# Fitting a helical minibinder to a UPF0102 protein

A surface that mixes aromatic rings, charged side chains and exposed backbone poses a chemical problem: a binder must cover the nonpolar parts without stranding the polar groups it removes from water. Here that surface belonged to UPF0102 protein SAMN05660337_0334 from Desulfovibrionaceae. All structures and outcomes were computed, and none was checked by experiment.

Target: MSPRHLDFGEAGEKFAARYLECRGFSLRHRNWRWHQWELDIVCDGPADSDGVRDLVFVEVKTRAGNSVQKGLQAVTPAKCRKLVKAASHYLSAMDLWHRPCRFDLVIVNDAGNGMNAEHIKNAFEISDFMGSGNTAWQPW

Starting binder: GPLDLFIRVRPNPDVDFSEAEREDVELIARAFPAQARILAARGNREGIERGLESFRAFMGDQVRIEYRVRPR

Predicted complex (target, then binder):
């Protein structure tokens, strides 16, 4: 079994966690699991001007090379539903219903000679049942 | 300024949920009202209404929603 094969996603998630910490995020959990529910990173975002920090659920996607294949086409409606269910279980388990919440995406590109990340806040897009609009979806 | 918000979300009694489905729906049905109350305290009607539109689309017929908002 190749450590390199098992480490690719792990290296990307570690890079994303470090990237977020450098930008004022405080990590709560990595790879949180509850039964079938999984969350890649859960963190507190940087404090806003009122001192309020969002609870942020971050999905991490790691891509080899400098693939532009479509960095933003990543999260399917089915995946969004799973993430909302997982986040709801997290809120219940941690008793954090009073916290403002959002979902972010971090895309990590691993070109072999270095990693970079793109952070997309409020990254869920609603399935476009209306046929128009580029509305970032928040389940809240 | 802050808004007076009434919101109630319940599993749709006309849907025959499995035990697992009902548990999931009940947790998710709690999540949106909790976030809406935070937005109401901040006076953010647009955020509540946009979130409600998204929540209705996400949940479909799985929930019944009662919603009223007015300035406090």
């Amino acid at each position: 079994m190749s450590p390199r094969h098992l480490d690719f996603g792990e290296a990307g998630e570690k890079f994303a966690a470090r990237y977020l910490e450098c930008r004022g995020f405080s990590l709560r959990h990595r790879n949180w699991r509850w039964h079938q529910w999984e969350l890649d990173i859960v963190c507190d975002g940087p404090a806003d001007s009122d001192g309020v920090r969002d609870l942020v659920f971050v999905e991490v996607k790691t891509r080899a090379g400098n693939s532009v294949q479509k960095g933003l086409q990543a999260v399917t409606p089915a995946k969004c539903r799973k993430l909302v269910k997982a986040a709801s279980h997290y809120l219940s388990a941690m008793d954090l219903w009073h916290r403002p919440c959002r979902f972010d995406l971090v895309i990590v590109n691993d070109a072999g000679n270095g990693m970079n990340a793109e952070h997309i806040k409020n990254a869920f897009e609603i399935s476009d049942f209306m046929g128009s609009g580029n509305t970032a979806w928040q389940p809240w | 300024g802050p808004l007076d918000l009434f919101i109630r979300v319940r599993p749709n009694p006309d849907v025959d949920f499995s035990e697992a489905e009902r548990e999931d729906v009940e947790l998710i049905a709690r999540a949106f009202p909790a976030q809406a109350r935070i937005l109401a305290a901040r006076g953010n009607r647009e955020g509540i209404e946009r979130g409600l539109e998204s929540f209705r689309a996400f949940m479909g017929d799985q929930v019944r929603i009662e919603y009223r908002v007015r300035p406090r």

Each trial altered the working design, the best variant so far. Residues numbered up to 72 are the binder's unless assigned to the target; higher numbers are always the target's.

## Glutamate 23 to proline and leucine 27 to histidine

In the binder's first helix, Glu23 made no steady contact, while Leu27 lay against target Ser88, His89 and Trp97. Predicted affinity decreased sharply, and no reliable pose emerged. Proline may have disrupted the helix, or histidine spoiled nonpolar packing.

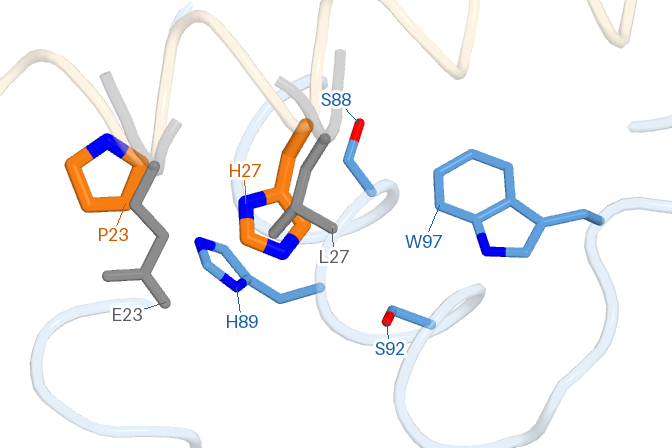
Leucine 27 to histidine and glutamate 23 to proline, with old side chains gray, new ones orange, and target Ser88, His89, Ser92 and Trp97 blue. Here and below, any dashes link polar atoms that lie close in one sampled model; the text counts only contacts that most of the models share.

## Arginine 30 to serine

Arg30, one turn along, rested on target Trp97. Against the working design, modelled binding was far worse, with no dependable placement. Arginine can lie across an aromatic ring, which serine was probably too short to do.

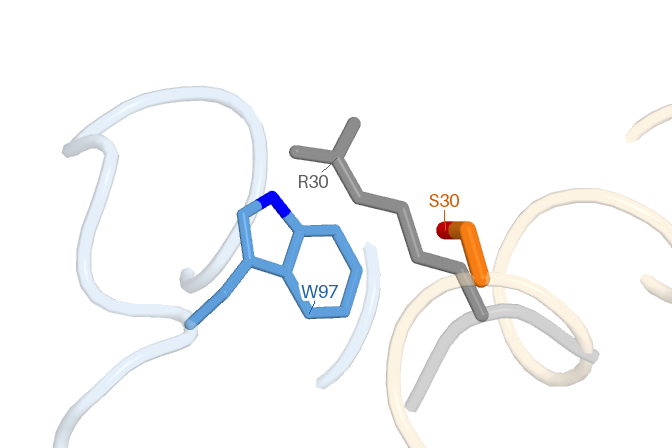
Arginine 30 to serine, with target Trp97.

## Leucine 27 to glutamate

This replacement changed only the leucine touching target Ser88, His89 and Trp97. Predicted binding deteriorated greatly, leaving the pose uncertain. Burying a carboxylate there would plausibly be costly.

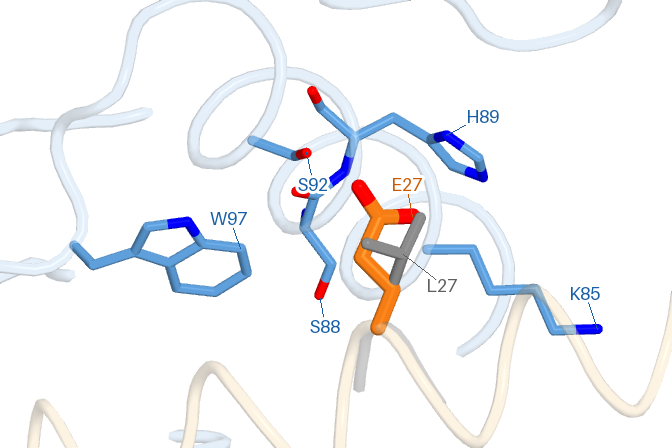
Leucine 27 to glutamate, with target Ser88, His89 and Trp97.

## Phenylalanine 58 to glutamine

In the second helix, Phe58 contacted target Arg81, Val84 and Trp137, and its backbone hydrogen-bonded to Arg81. Computed affinity fell steeply, and no convincing complex formed. A polar amide was probably a poor substitute for the hydrophobic ring.

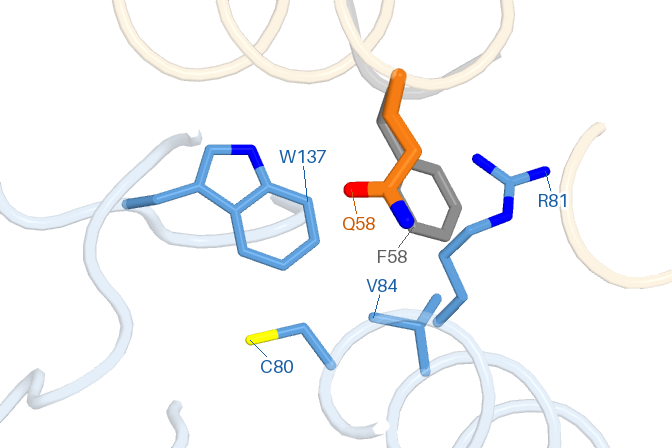
Phenylalanine 58 to glutamine, with target Arg81, Val84 and Trp137.

## Phenylalanine 55 to arginine

Phe55, in the same helix, only grazed target Pro139. The variant was predicted to bind far worse and lacked a reliable pose. So faint a contact hardly explained this; the ring may have supported the binder's own fold.

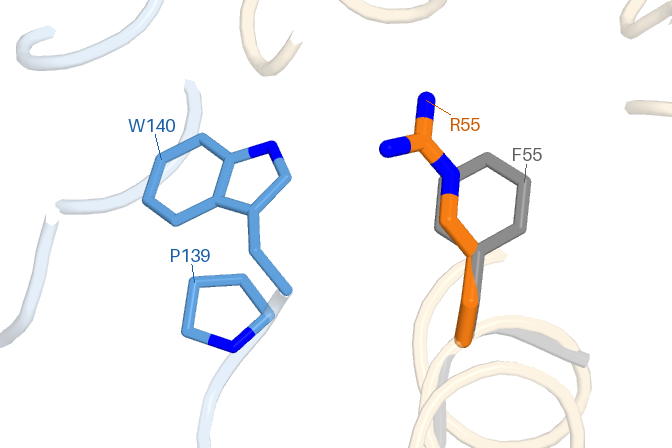
Phenylalanine 55 to arginine, with target Pro139 and Trp140.

## Alanine 31 to glycine and alanine 36 to methionine

In the first helix, Ala31 met target Trp140, while Ala36 had no steady partner. Predicted binding improved, and both replacements entered the working design.

Gly31 brushed Trp97, and Met36 brushed Trp140. Phe32 gained Pro139, and Gln35 gained packing on Trp97 and a hydrogen bond to its backbone. Packing was lost between Ile28 and Lys85, Arg30 and Trp97, and Gln35 and Pro100. The helix may have settled differently, but neither replacement could be credited alone.

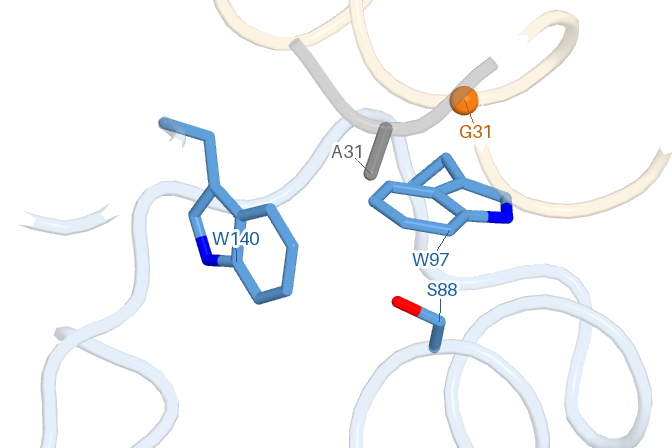
Alanine 31 to glycine, with target Ser88, Trp97 and Trp140.

## Serine 54 to threonine

Ser54, in the second helix, lightly touched target Thr135, Trp137 and Gln138. With the working design as reference, predicted affinity decreased. Thr54 packed against Trp137, Asp24 gained Lys85 and Ile28 gained Val84, while Phe32 lost Pro139. Threonine's branched side chain perhaps fitted this helical position poorly.

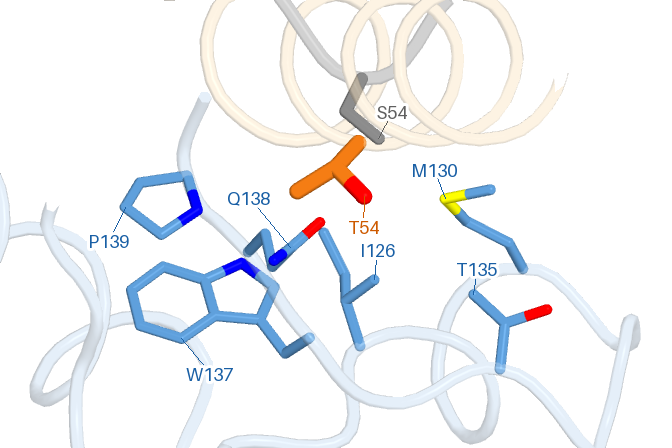
Serine 54 to threonine, with target Thr135, Trp137 and Gln138.

## Glutamine 35 to aspartate

From the first helix, Gln35 hydrogen-bonded to the target backbone at Trp97 and Arg99 and lay against Trp97 and Trp140. Modelled binding was worse. In an altered pose, Asp35 touched Asp95 and kept only the Trp97 hydrogen bond. Being shorter and lacking a side-chain donor, aspartate probably could not engage the loop as glutamine had.

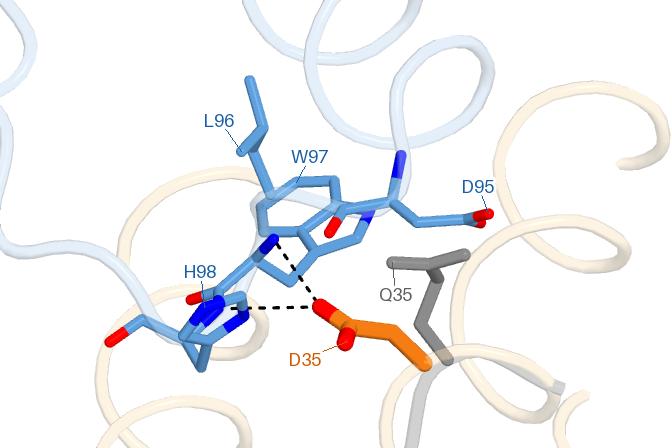
Glutamine 35 to aspartate, with target Asp95 and Trp97.

## Glutamine 35 to leucine and phenylalanine 58 to isoleucine

Gln35 bonded to that target loop, while Phe58 covered Arg81, Val84, Trp137 and Pro139. Predicted binding deteriorated severely, without a trustworthy pose. Either the lost amide or the smaller, branched residue at 58 could have been responsible.

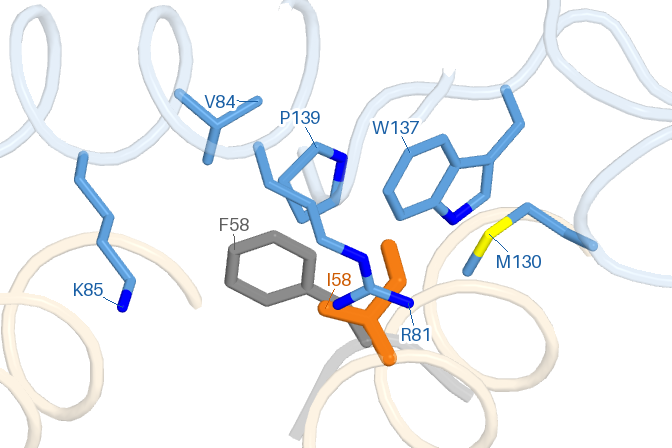
Phenylalanine 58 to isoleucine, with target Arg81, Val84, Trp137 and Pro139.

## Alanine 34 to glycine and arginine 50 to isoleucine

Ala34 in the first helix touched target Trp97, and Arg50 in the second touched Thr135. Expected affinity dropped sharply, and placement became uncertain. Both replacements may have cost packing and helix stability.

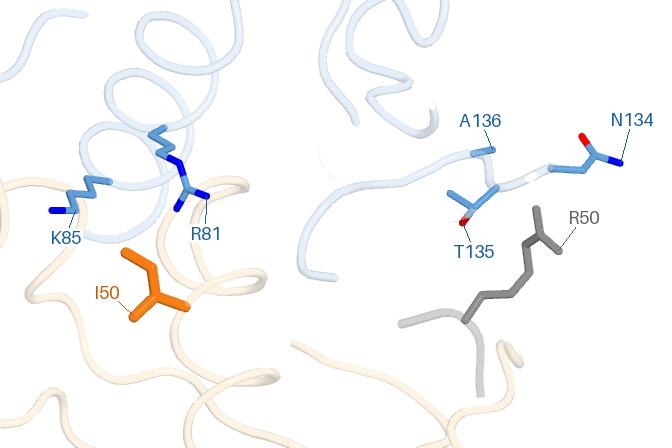
Arginine 50 to isoleucine, with target Asn134, Thr135 and Ala136.

## Isoleucine 28 to methionine and isoleucine 38 to alanine

Along the first helix, Ile28 skimmed target Lys85 and Ser88, while Ile38 covered His98, Arg99 and Pro100. The pair was predicted to bind worse. Met28 kept the light contacts and Leu27 gained Ser92, but Ala38 reached only His98, Phe32 lost Pro139, and Gln35 lost both hydrogen bonds. Shortening residue 38 may have loosened the hold on the loop, though it was not tested alone.

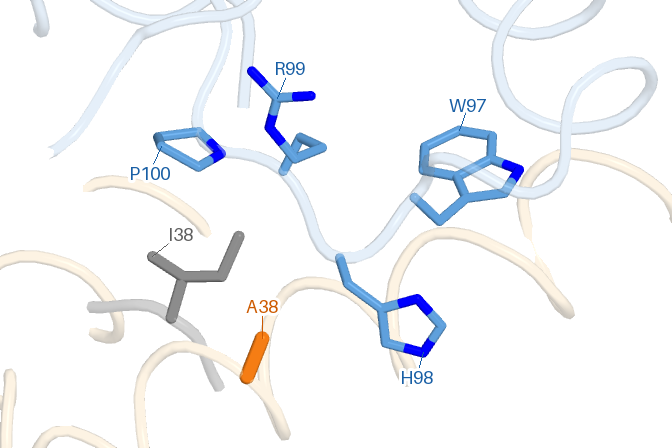
Isoleucine 38 to alanine, with target His98, Arg99 and Pro100.

## Phenylalanine 55 to methionine

Phe55 now rested on target Pro139. Relative to the working design, computed binding deteriorated. Met55 made no steady contact, Phe32 left Pro139, and Phe58 lost its backbone bond to Arg81. Together with the arginine trial, this suggested that ring shape mattered as well as hydrophobicity.

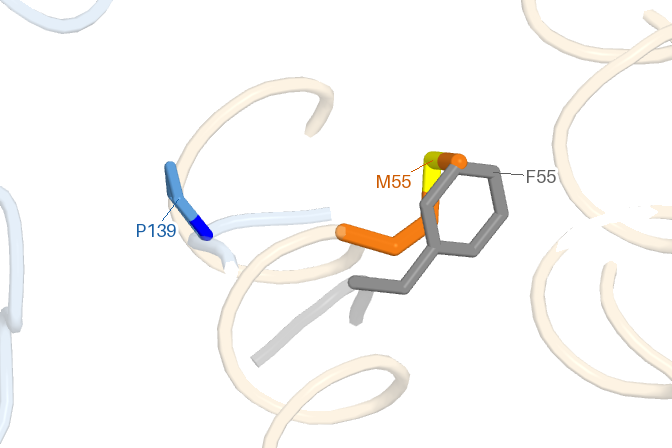
Phenylalanine 55 to methionine, with target Pro139.

## Aspartate 24 to serine

Asp24, in the first helix, hydrogen-bonded to target His89. Predicted affinity decreased greatly, and no reliable pose remained. Serine probably lacked the reach for His89 and the charge to attract Lys85, aspartate's salt-bridge partner in the starting design.

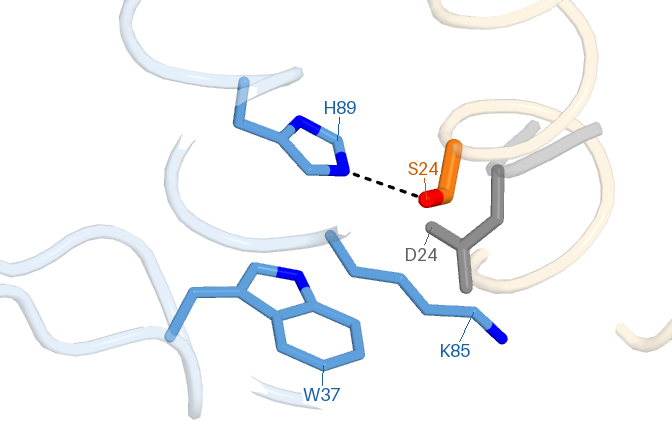
Aspartate 24 to serine, with target Trp37, Lys85 and His89.

## Leucine 27 to glutamine and arginine 42 to isoleucine

Leu27 lay against target His89; farther along its helix, Arg42 grazed target Val52 and Pro100. Modelled binding was far worse, with the pose unresolved. This fitted a nonpolar preference at 27, although Ile42 may have contributed.

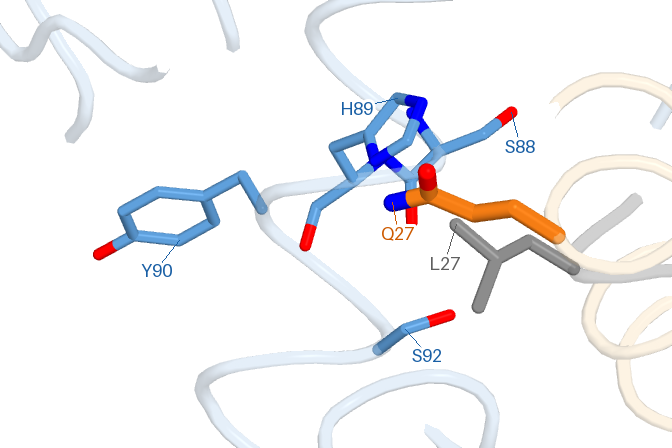
Leucine 27 to glutamine, with target Ser88, His89 and Ser92.

## Glutamate 53 to glutamine and serine 54 to leucine

In the second helix, Glu53 brushed target Ser132, and Ser54 brushed Thr135, Trp137 and Gln138. Predicted binding deteriorated greatly. Gln53 had no steady partner, while Leu54 packed against Ile126 and Trp137. Phe32 lost Pro139, and Phe58 its backbone bond to Arg81. As with threonine, bulk at 54 may have displaced neighboring contacts, but an effect of Gln53 could not be excluded.

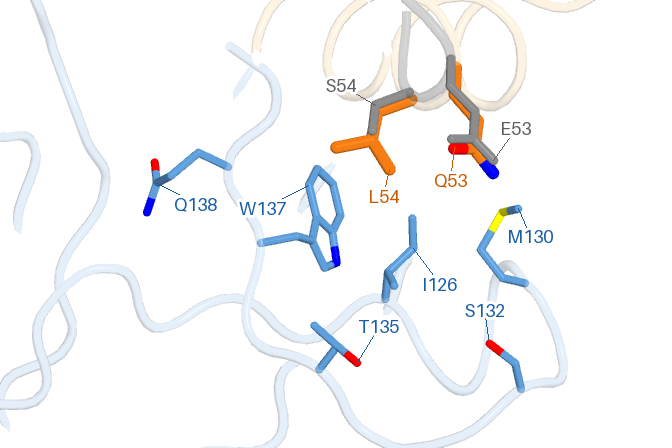
Serine 54 to leucine and glutamate 53 to glutamine, with target Ile126, Ser132 and Trp137.

## Proline 33 to glutamate

Pro33 sat within the first helix, without steady target contact. Predicted affinity increased, and the replacement joined the working design.

Glu33 had no steady partner either. However, Asp24 gained Lys85, Leu27 gained Trp97 and Ile28 gained Val84, while Phe32 lost Pro139 and Gln35 lost its Trp97 contacts. Proline cannot donate a helical backbone hydrogen bond, so removing it probably allowed a more regular helix.

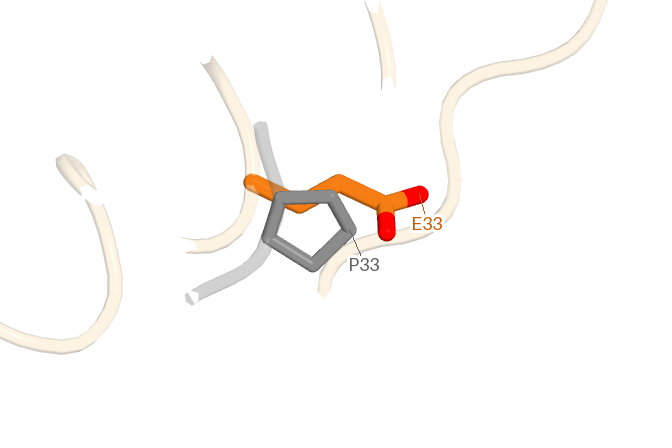
Proline 33 to glutamate, with no target residue close enough to draw.

## Phenylalanine 58 to methionine

Phe58 contacted target Arg81, Val84, Trp137 and Pro139. Against the working design, modelled binding was about equivalent, and phenylalanine stayed. Met58 kept all these partners except Trp137, suggesting that a flexible hydrophobic chain could stand in for the ring.

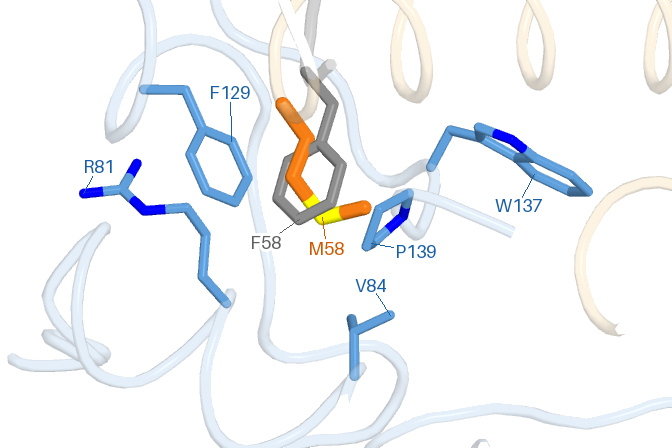
Phenylalanine 58 to methionine, with target Arg81, Val84, Trp137 and Pro139.

## Glycine 31 to alanine

Gly31, in the first helix, only skimmed target Trp97 and Trp140. Predicted binding improved, and the restored alanine was carried forward. Ala31 packed against both tryptophans, although Phe32 lost Trp140. The methyl group probably filled a gap and steadied the helix. In hindsight, Met36 was the likelier source of the earlier paired gain.

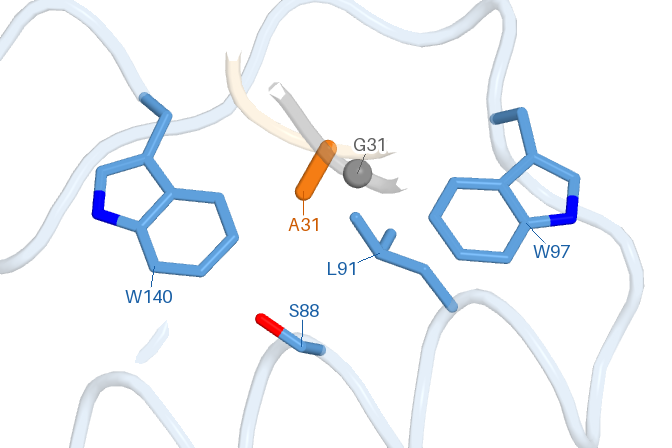
Glycine 31 to alanine, with target Trp97 and Trp140.

## Leucine 39 to alanine

Leu39, in the first helix, had no steady target contact. Predicted affinity was roughly maintained, and leucine stayed. Ala39 likewise found no partner, while Phe32 regained Trp140. The position apparently contributed little to the interface.

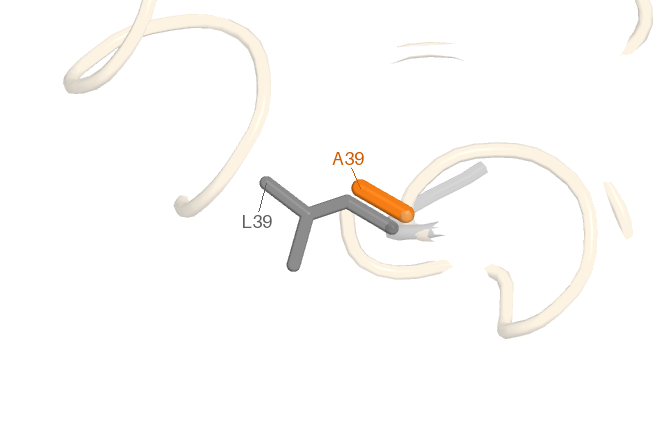
Leucine 39 to alanine, with no target residue close enough to draw.

## The resulting design and the target's preferences

The best design carried proline 33 to glutamate and alanine 36 to methionine. It was predicted to bind far better than the start, with a confidently modelled interface.

Final binder: GPLDLFIRVRPNPDVDFSEAEREDVELIARAFEAQMRILAARGNREGIERGLESFRAFMGDQVRIEYRVRPR

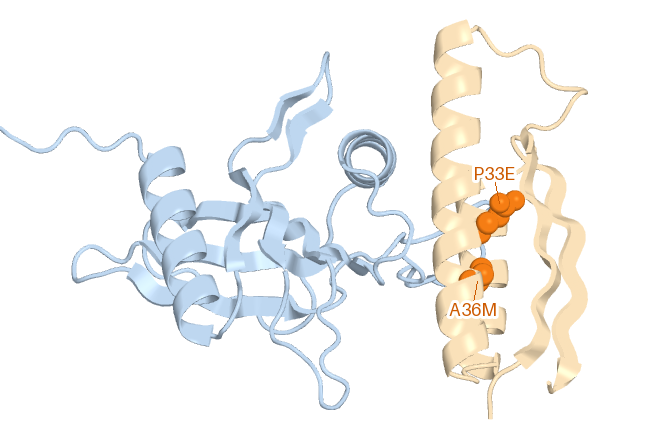
The final complex, with the target pale blue, the binder pale orange and side chains differing from the start as orange spheres.

The predictions favored a first helix presenting aspartate at 24 to target Lys85 and His89, and leucine at 27 to His89, Ser92 and Trp97. They also favored a long arginine at 30 over Trp97 and a compact alanine at 31 against Trp97 and Trp140. Glutamine at 35 supplied hydrogen bonds to the target backbone at Arg99 and Cys101, while Ile28, Phe32 and Ile38 added nonpolar packing. In the second helix, they favored a small serine at 54, an aromatic ring at 55, and phenylalanine or methionine at 58 against Arg81 and Val84.

They disfavored polar residues at 27 and 58, shorter side chains at 24, 30 and 35, and added bulk at 54, even when it brought new contacts. Glycine at 31 and proline at 33 were also better avoided, probably because the contacting side chains depended on a well-formed helix.